Biochemist: The target is a DUF2170 domain-containing protein from Gammaproteobacteria.

Target sequence: MNTQDLAIRFSELNGYQGYDFDCQLIPGDTDVLQIVVSDFEELPVYISTTETQILCISYLWSEDEVEQAKRAEMMELMLEINIPMPLSAFSKIGDKYVIFGALMADSSFEDIVHEVITLAENSVEAISAMTDFLK

Starting minibinder: SSGDFSNLSEGDRREIIRLIERILEAIERGEDITPLAEELQEAMRRARDTSQQAIYISEMIERYKSRGGDPRDEKILDLQLKFMLRQLRRQ

Here is the predicted structure of the unmutated complex.
């Protein structure tokens, strides 16, 4: 299922598990689907696909927002949380801290929706838990 | 997706939820959580909760106790409990 197919399927959802979804396809060399989950409007989820996987990413904060004296503690906590955190993990892309989940390319739509919702929920908890490490 | 807590009775689920809520409230008030954390471990054991969340929480409670209530362990436990609570409430 490619990002165009996903945009159509997400747009057809109506009040799924109490959430609404606002979708925007961002064209480029590799198309990206932006999804805004209701109640989490400040934390969009970005979906990209390859032949082998679907990658869901939410951007949390940049390196320049981190209190450098606390950076090592923050990163260690992120690593420990990655195991118990459901369906998502902390990582970095360049100077951006992210939370992401990866699915097989042939995952069902229902599993993709569940991943997106879980990622949005985890992103809120991640920001709340990590504020002490930010400037 | 399948719930990690499919083997819990409704009564066990409610008891575990109540204990988690009390622990989170105690953390917020800066209170000693050890007695409640031990009650939660016992409740999960009695319920035969073999979920990954229960395993991680039980291991973290043991580490928290062994290190005298380390604030970093408490922060990890706080998040683990919030994750488990979210999932339990969805049932």
């Amino acid at each position: 299922m490619n990002t165009q197919d996903l945009a159509i399927r997400f747009s057809e959802l109506n009040g799924y598990q109490g959430y609404d979804f606002d979708c925007q396809l961002i064209p480029g060399d590799t198309d990206v689907l932006q999804i805004v989950v209701s109640d989490f409007e400040e934390l969009p989820v970005y979906i990209s696909t390859t032949e082998t996987q679907i990658l869901c990413i939410s951007y949390l904060w940049s390196e320049d927002e981190v209190e450098q004296a606390k950076r090592a503690e923050m990163m260690e906590l992120m690593l420990e949380i990655n195991i118990p955190m459901p369906l998502s993990a902390f990582s970095k892309i360049g100077d951006k801290y992210v939370i992401f989940g990866a699915l097989m390319a042939d995952s069902s739509f229902e599993d993709i929706v569940h991943e997106v919702i879980t990622l949005a929920e985890n992103s809120v908890e991640a920001i709340s838990a990590m504020t002490d490490f930010l400037k | 997706s399948s719930g990690d807590f499919s083997n819990l009775s409704e009564g066990d689920r409610r008891e575990i939820i109540r204990l988690i809520e009390r622990i989170l409230e105690a953390i917020e008030r800066g209170e000693d959580i050890t007695p409640l954390a031990e009650e939660l471990q016992e409740a999960m054991r009695r319920a035969r909760d073999t979920s990954q969340q229960a395993i991680y929480i039980s291991e973290m409670i043991e580490r928290y106790k062994s290190r005298g209530g380390d604030p970093r362990d408490e922060k990890i436990l706080d998040l683990q409990l919030k994750f488990m609570l979210r999932q339990l409430r969805r049932q």

Structural biologist: The structures and binding outcomes here are all computed, not measured.

Biochemist: If the binder carried Q80A, would its predicted binding get stronger?

Structural biologist: Yes, it would. In the binder's fourth helix, Q80 rests against P84 in a target loop, and alanine keeps that contact. Proline's nonpolar ring may suit a methyl group better than a long polar side chain. The gain comes even though binder Q53 loses its hydrogen bond to the P84 backbone. This design becomes the baseline.

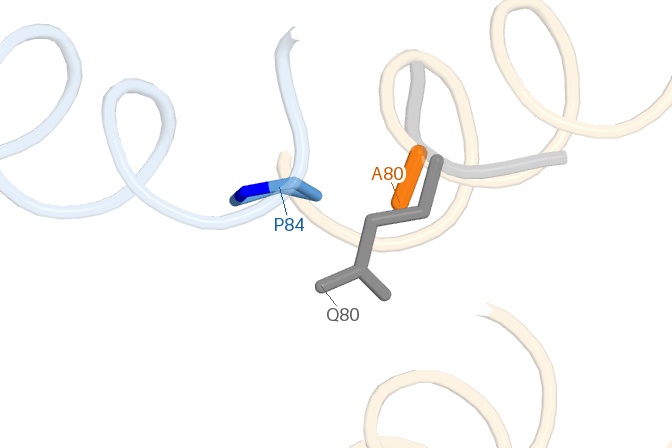
Q80A beside target P84, with the old side chain gray, the new one orange and the target's residues blue. Each close-up shows one of several predicted models, with close polar atoms joined by dashes; the text counts only contacts that most of the models share.

Biochemist: How does a design with I76W and F83W fare against that baseline?

Structural biologist: Far worse, by prediction. Both sit in the fourth helix. W76 meets target L77 and E80, as isoleucine does. W83 stays on the target's M85 and P86 and hydrogen-bonds to E125, but leaves N122, while binder Y56 slips off target P84. The larger rings may crowd the interface, though neither can be blamed alone. Both changes are dropped.

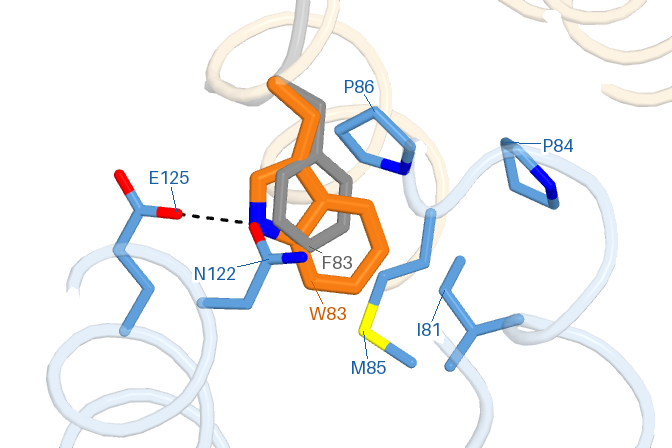
F83W with target I81, P84, M85, P86, N122 and E125.

Biochemist: What would you expect from I76M together with R86Q?

Structural biologist: Expect much weaker binding. M76 keeps the contacts with target L77 and E80 and adds I81. Binder R86, farther along the same helix, forms a salt bridge with target E121 and a hydrogen bond to N122, whereas the shorter, neutral glutamine only grazes them. Losing that charge pair is a plausible cause, but the methionine may contribute. Neither change is kept.

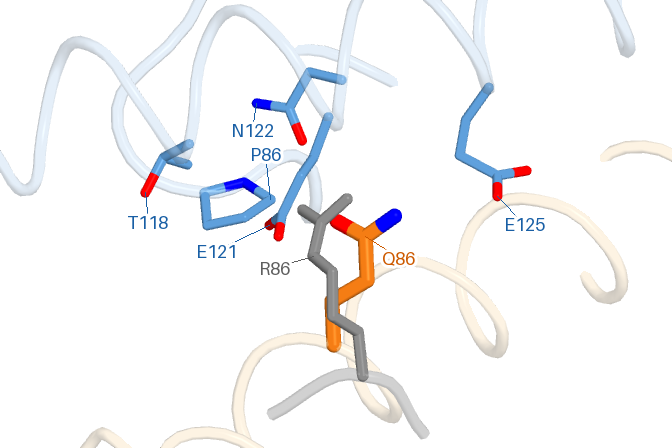
R86Q with target P86, T118, E121, N122 and E125.

Biochemist: Any binding penalty from K82R?

Structural biologist: None is predicted, and no bonus either. From the binder's fourth helix, lysine and arginine both just brush target E125. The positive charge is preserved and no firm contact is added, so the baseline keeps its lysine.

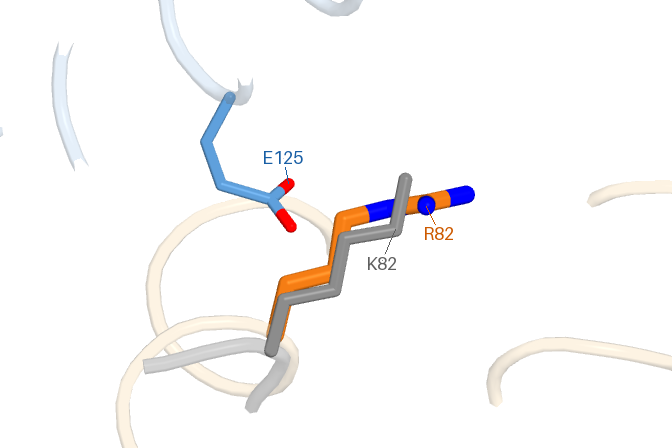
K82R near target E125.

Biochemist: Would S1D strengthen binding?

Structural biologist: No, predicted binding stays about the same. The serine, in a loop at the binder's N terminus, only skims target L87, and aspartate finds no steady partner. Binder R72 settles against target E73, with no evident benefit. The baseline stands.

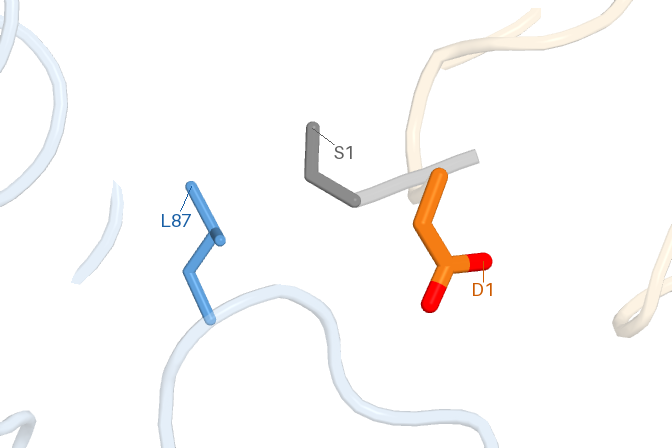
S1D shown with target L87.

Biochemist: How does the combination of Y56R and R86I compare?

Structural biologist: It fares far worse in the prediction, which yields no reliable binding arrangement. In the baseline, Y56 in the binder's third helix lies against target I83 and P84, and R86 engages target E121 and N122. This design removes both an aromatic ring from a nonpolar patch and a positive charge from beside an acid. Either could matter, and both changes are discarded.

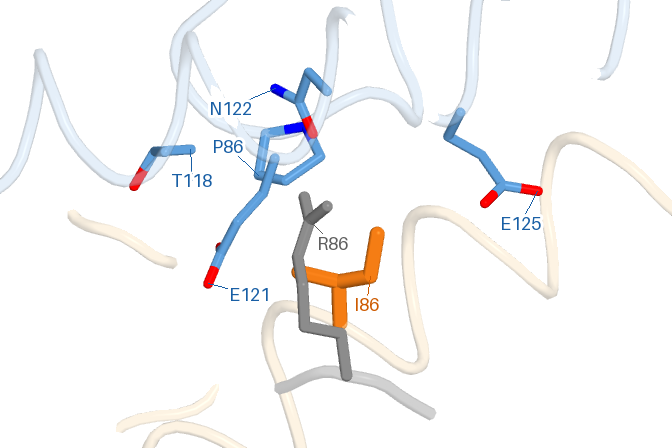
R86I with target P86, T118, E121, N122 and E125.

Biochemist: What should I expect from Y56A with A80M?

Structural biologist: Much weaker binding is expected, and the binder's placement is too uncertain to read new contacts. In the baseline, both positions touch target P84. Alanine would remove the ring covering it and I83, while methionine would add bulk where a methyl group suffices. I can't separate those effects. The baseline is unchanged.

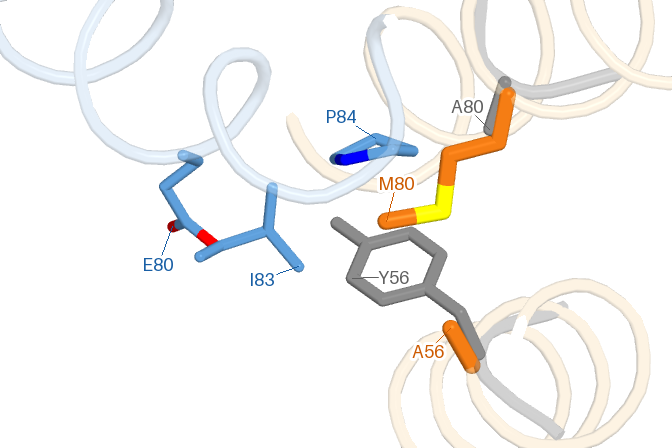
Y56A and A80M laid onto the earlier design's pose, with target E80, I83 and P84.

Biochemist: Does R72F carry a binding penalty?

Structural biologist: No, the prediction is a bonus. In the binder's fourth helix, R72 hardly reaches target E73, but phenylalanine lies along E73, E76, L77 and E80 on a target helix. That surface is acidic, yet the leucine and the glutamates' carbon stems offer a ring somewhere to rest. This broader contact probably outweighs the lost hydrogen bond from binder K75 to the target's A129 backbone. F72 joins A80 in the baseline.

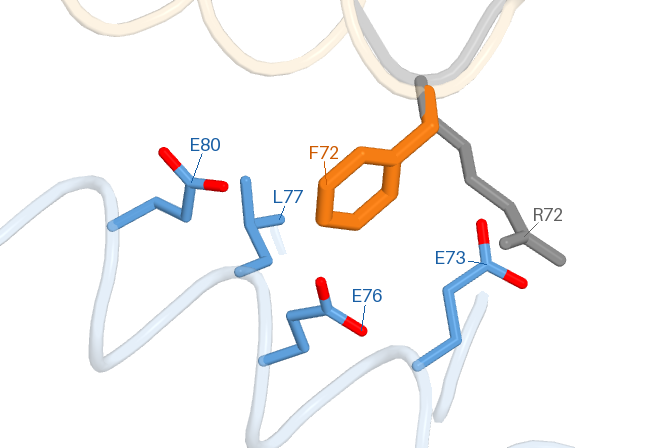
R72F with target E73, E76, L77 and E80.

Biochemist: If the binder carried P35G and L79Y, would it bind more strongly?

Structural biologist: Yes, according to the prediction. Position 35, in the binder's second helix, has no steady target contact as either residue. In the fourth helix, Y79 keeps leucine's contacts with target I81, E125 and A129 and extends to F90 on a strand. Binder F83 gains target P84 but leaves N122 and E125, and binder K75 loses its salt bridge to target D132. The longer aromatic reach could explain the gain, though glycine might act through the binder's fold. Both changes enter the baseline.

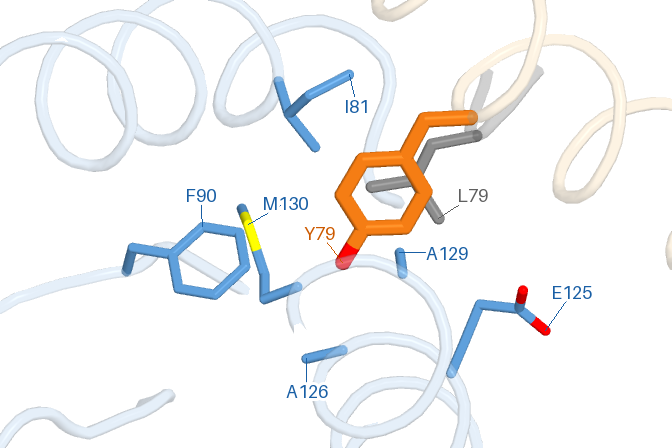
L79Y with target I81, F90, E125, A126, A129 and M130.

Biochemist: How does Y79D fare against this baseline?

Structural biologist: Its predicted binding is worse. Aspartate still touches target I81 and A129 but no longer F90 or E125. It is short, and it brings a negative charge into a largely nonpolar site bordered by a glutamate. New hydrogen bonds from binder Q53, Y56 and K75 to the target's backbone apparently don't compensate. Tyrosine stays.

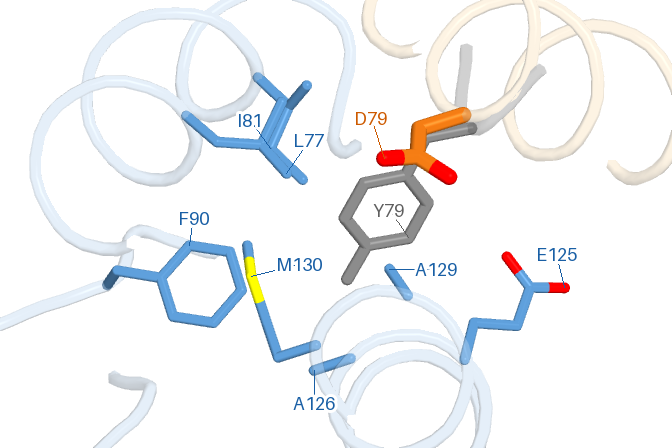
Y79D with target L77, I81, F90, E125, A126, A129 and M130.

Biochemist: What would you expect if Q53E were applied?

Structural biologist: Weaker binding, likely. Q53, in the binder's third helix, now only grazes target P84, and glutamate makes no steady contact. So small a difference doesn't explain the result well, although extra negative charge may be unwelcome near an acidic target. The baseline keeps glutamine.

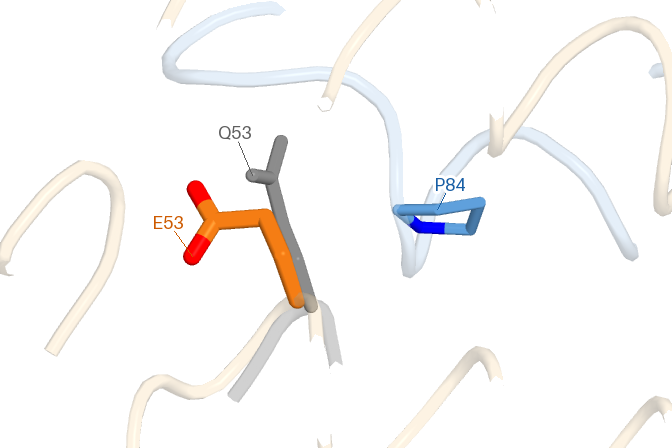
Q53E near target P84.

Biochemist: Any penalty from Y56K?

Structural biologist: Yes, a penalty is predicted. Lysine keeps the contact with target I83 and forms a salt bridge with target E80, but gives up P84. Binder F72 also comes away from E80. An exposed charge pair seems a poor trade for a ring spanning I83 and P84, which fits the earlier designs that replace this tyrosine. Y56 remains.

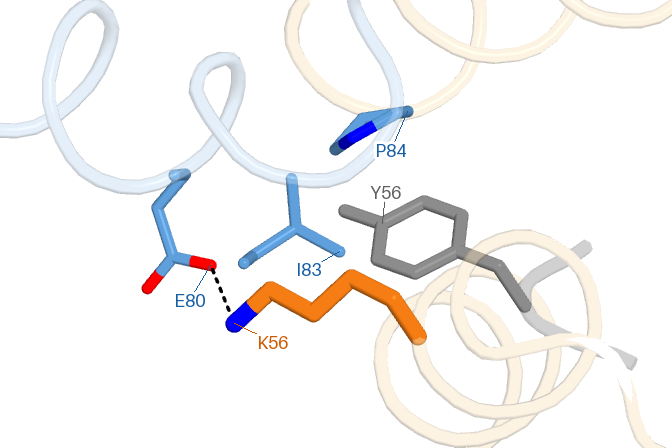
Y56K with target E80, I83 and P84.

Biochemist: Would F83Y make binding stronger?

Structural biologist: No, predicted binding would weaken sharply instead. Tyrosine still lies on the target's P84, M85 and P86 loop but loses I81. Its hydroxyl gains no hydrogen bond and may be costly to fit into this nonpolar spot. Together with the tryptophan design, that suggests little tolerance for anything larger or more polar than phenylalanine, which stays.

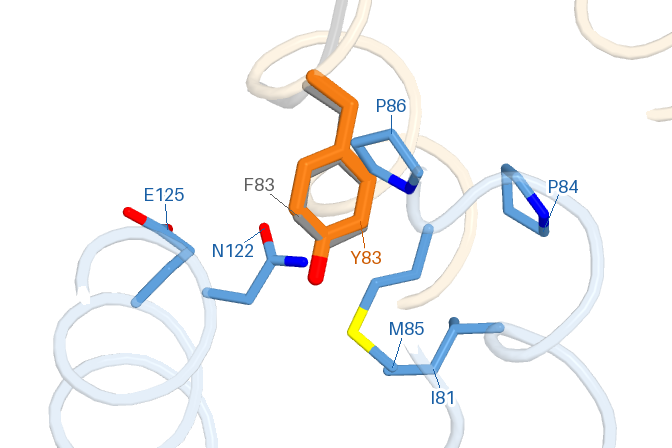
F83Y with target I81, P84, M85, P86, N122 and E125.

Biochemist: How do K75Q and K82L fare together?

Structural biologist: Far worse, as modelled. Binder K75 is loosely near target E73, L77, D132 and F133, and glutamine settles onto L77. L82 touches target E125, as K82 does in this baseline. However, binder Y79 shifts from target F90 and E125 toward M130, and binder F83 loses target I81. Removing positive charges from the fourth helix may weaken attraction to the acidic surface, but neither change is isolated. Both lysines are kept.

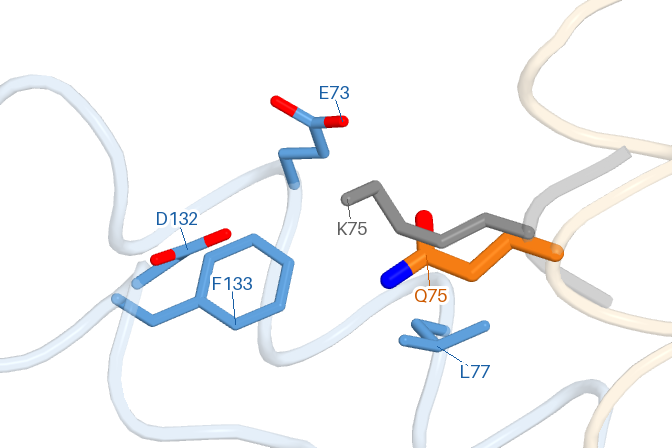
K75Q with target E73, L77, D132 and F133.

Biochemist: What do you expect from Y79F?

Structural biologist: Weaker binding, probably. Phenylalanine keeps target I81, E125 and A129 and adds A126 and M130, but loses F90. Only the hydroxyl differs, and no hydrogen bond is seen for it, so it may matter by extending or orienting the ring toward F90. The baseline retains tyrosine.

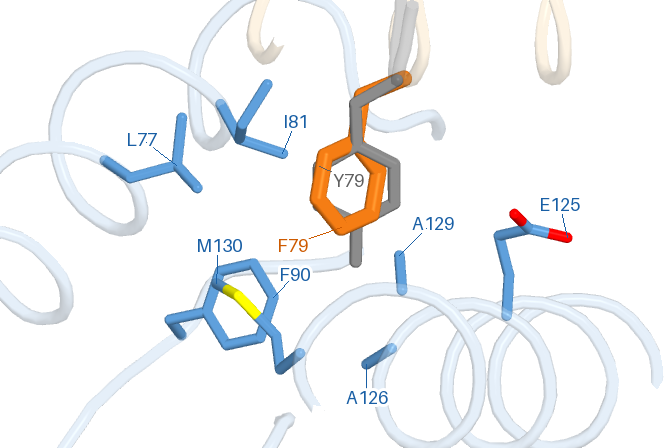
Y79F with target L77, I81, F90, E125, A126, A129 and M130.

Biochemist: Is there a penalty for Y79V?

Structural biologist: Yes, the prediction shows one. Valine touches target I81 and A129 but falls short of F90 and E125, and binder F83 loses target I81 and P84. Being nonpolar is apparently not enough: of the residues tried at 79, only tyrosine reaches F90. Valine is dropped.

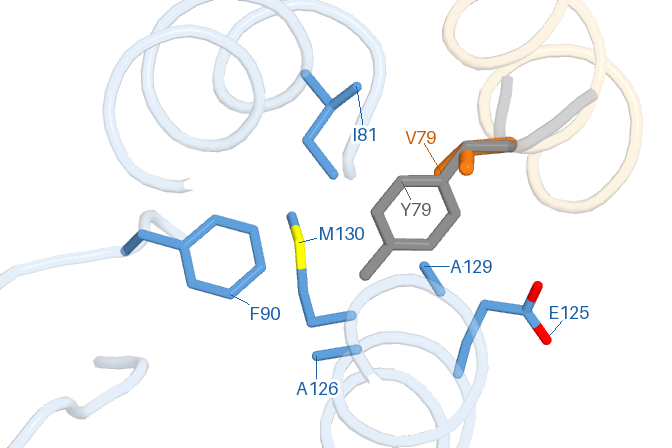
Y79V with target I81, F90, E125, A126, A129 and M130.

Biochemist: If the binder carried R86Y, would binding get stronger?

Structural biologist: No, it is predicted to get much weaker. Tyrosine touches and hydrogen-bonds to target E121, but the salt bridge and the hydrogen bond to N122 disappear. Binder F83 also loses target I81 and P84. With the glutamine and isoleucine designs, this suggests the site needs arginine's charge and reach. R86 stays.

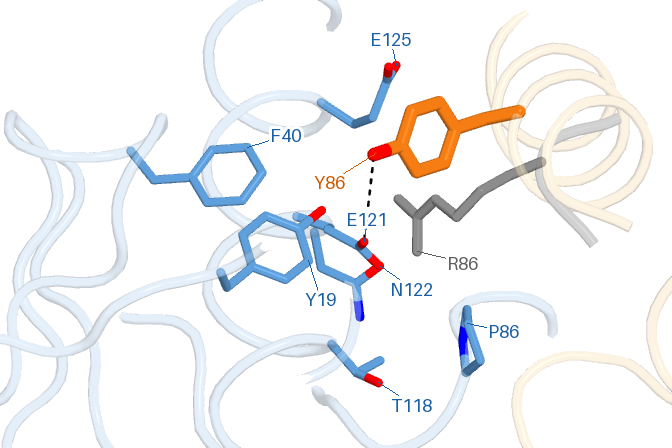
R86Y with target Y19, F40, P86, T118, E121, N122 and E125.

Biochemist: Which design is best overall?

Structural biologist: The one carrying P35G, R72F, L79Y and Q80A. Its interface is confidently modelled, and its predicted binding is far better than the starting design's.

Final sequence: SSGDFSNLSEGDRREIIRLIERILEAIERGEDITGLAEELQEAMRRARDTSQQAIYISEMIERYKSRGGDPFDEKILDYALKFMLRQLRRQ

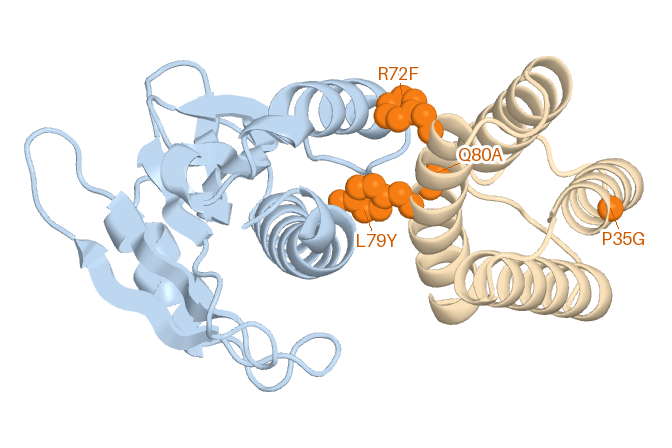
The final complex, with the target pale blue, the binder pale orange and side chains that differ from the start as orange spheres.

Biochemist: So what does this target want from a binder?

Structural biologist: The predictions favor closely fitted aromatic rings flanked by positive charge. On the binder's fourth helix, that means phenylalanine at 72 along the target's E73 to E80 stretch, tyrosine at 79 reaching target F90, a small alanine at 80 against target P84, and phenylalanine at 83 on target I81 and the P84 to P86 loop. From the third helix, tyrosine at 56 covers target I83 and P84.

Around those, they favor arginine at 86 for target E121 and N122. Binder R63 and R90 form salt bridges with target E80 and E121, and binder I76 rests on E80, though none is changed on its own. Position 82 takes lysine or arginine about equally.

They disfavor acids at binder positions 53 and 79, shorter side chains at 79, a hydroxyl or extra bulk at 83, replacing Y56 or R86, and removing the lysines at 75 and 82 together. Even on this acidic target, they favor a ring over a positive charge at 56 and 72, where there is nonpolar surface to cover.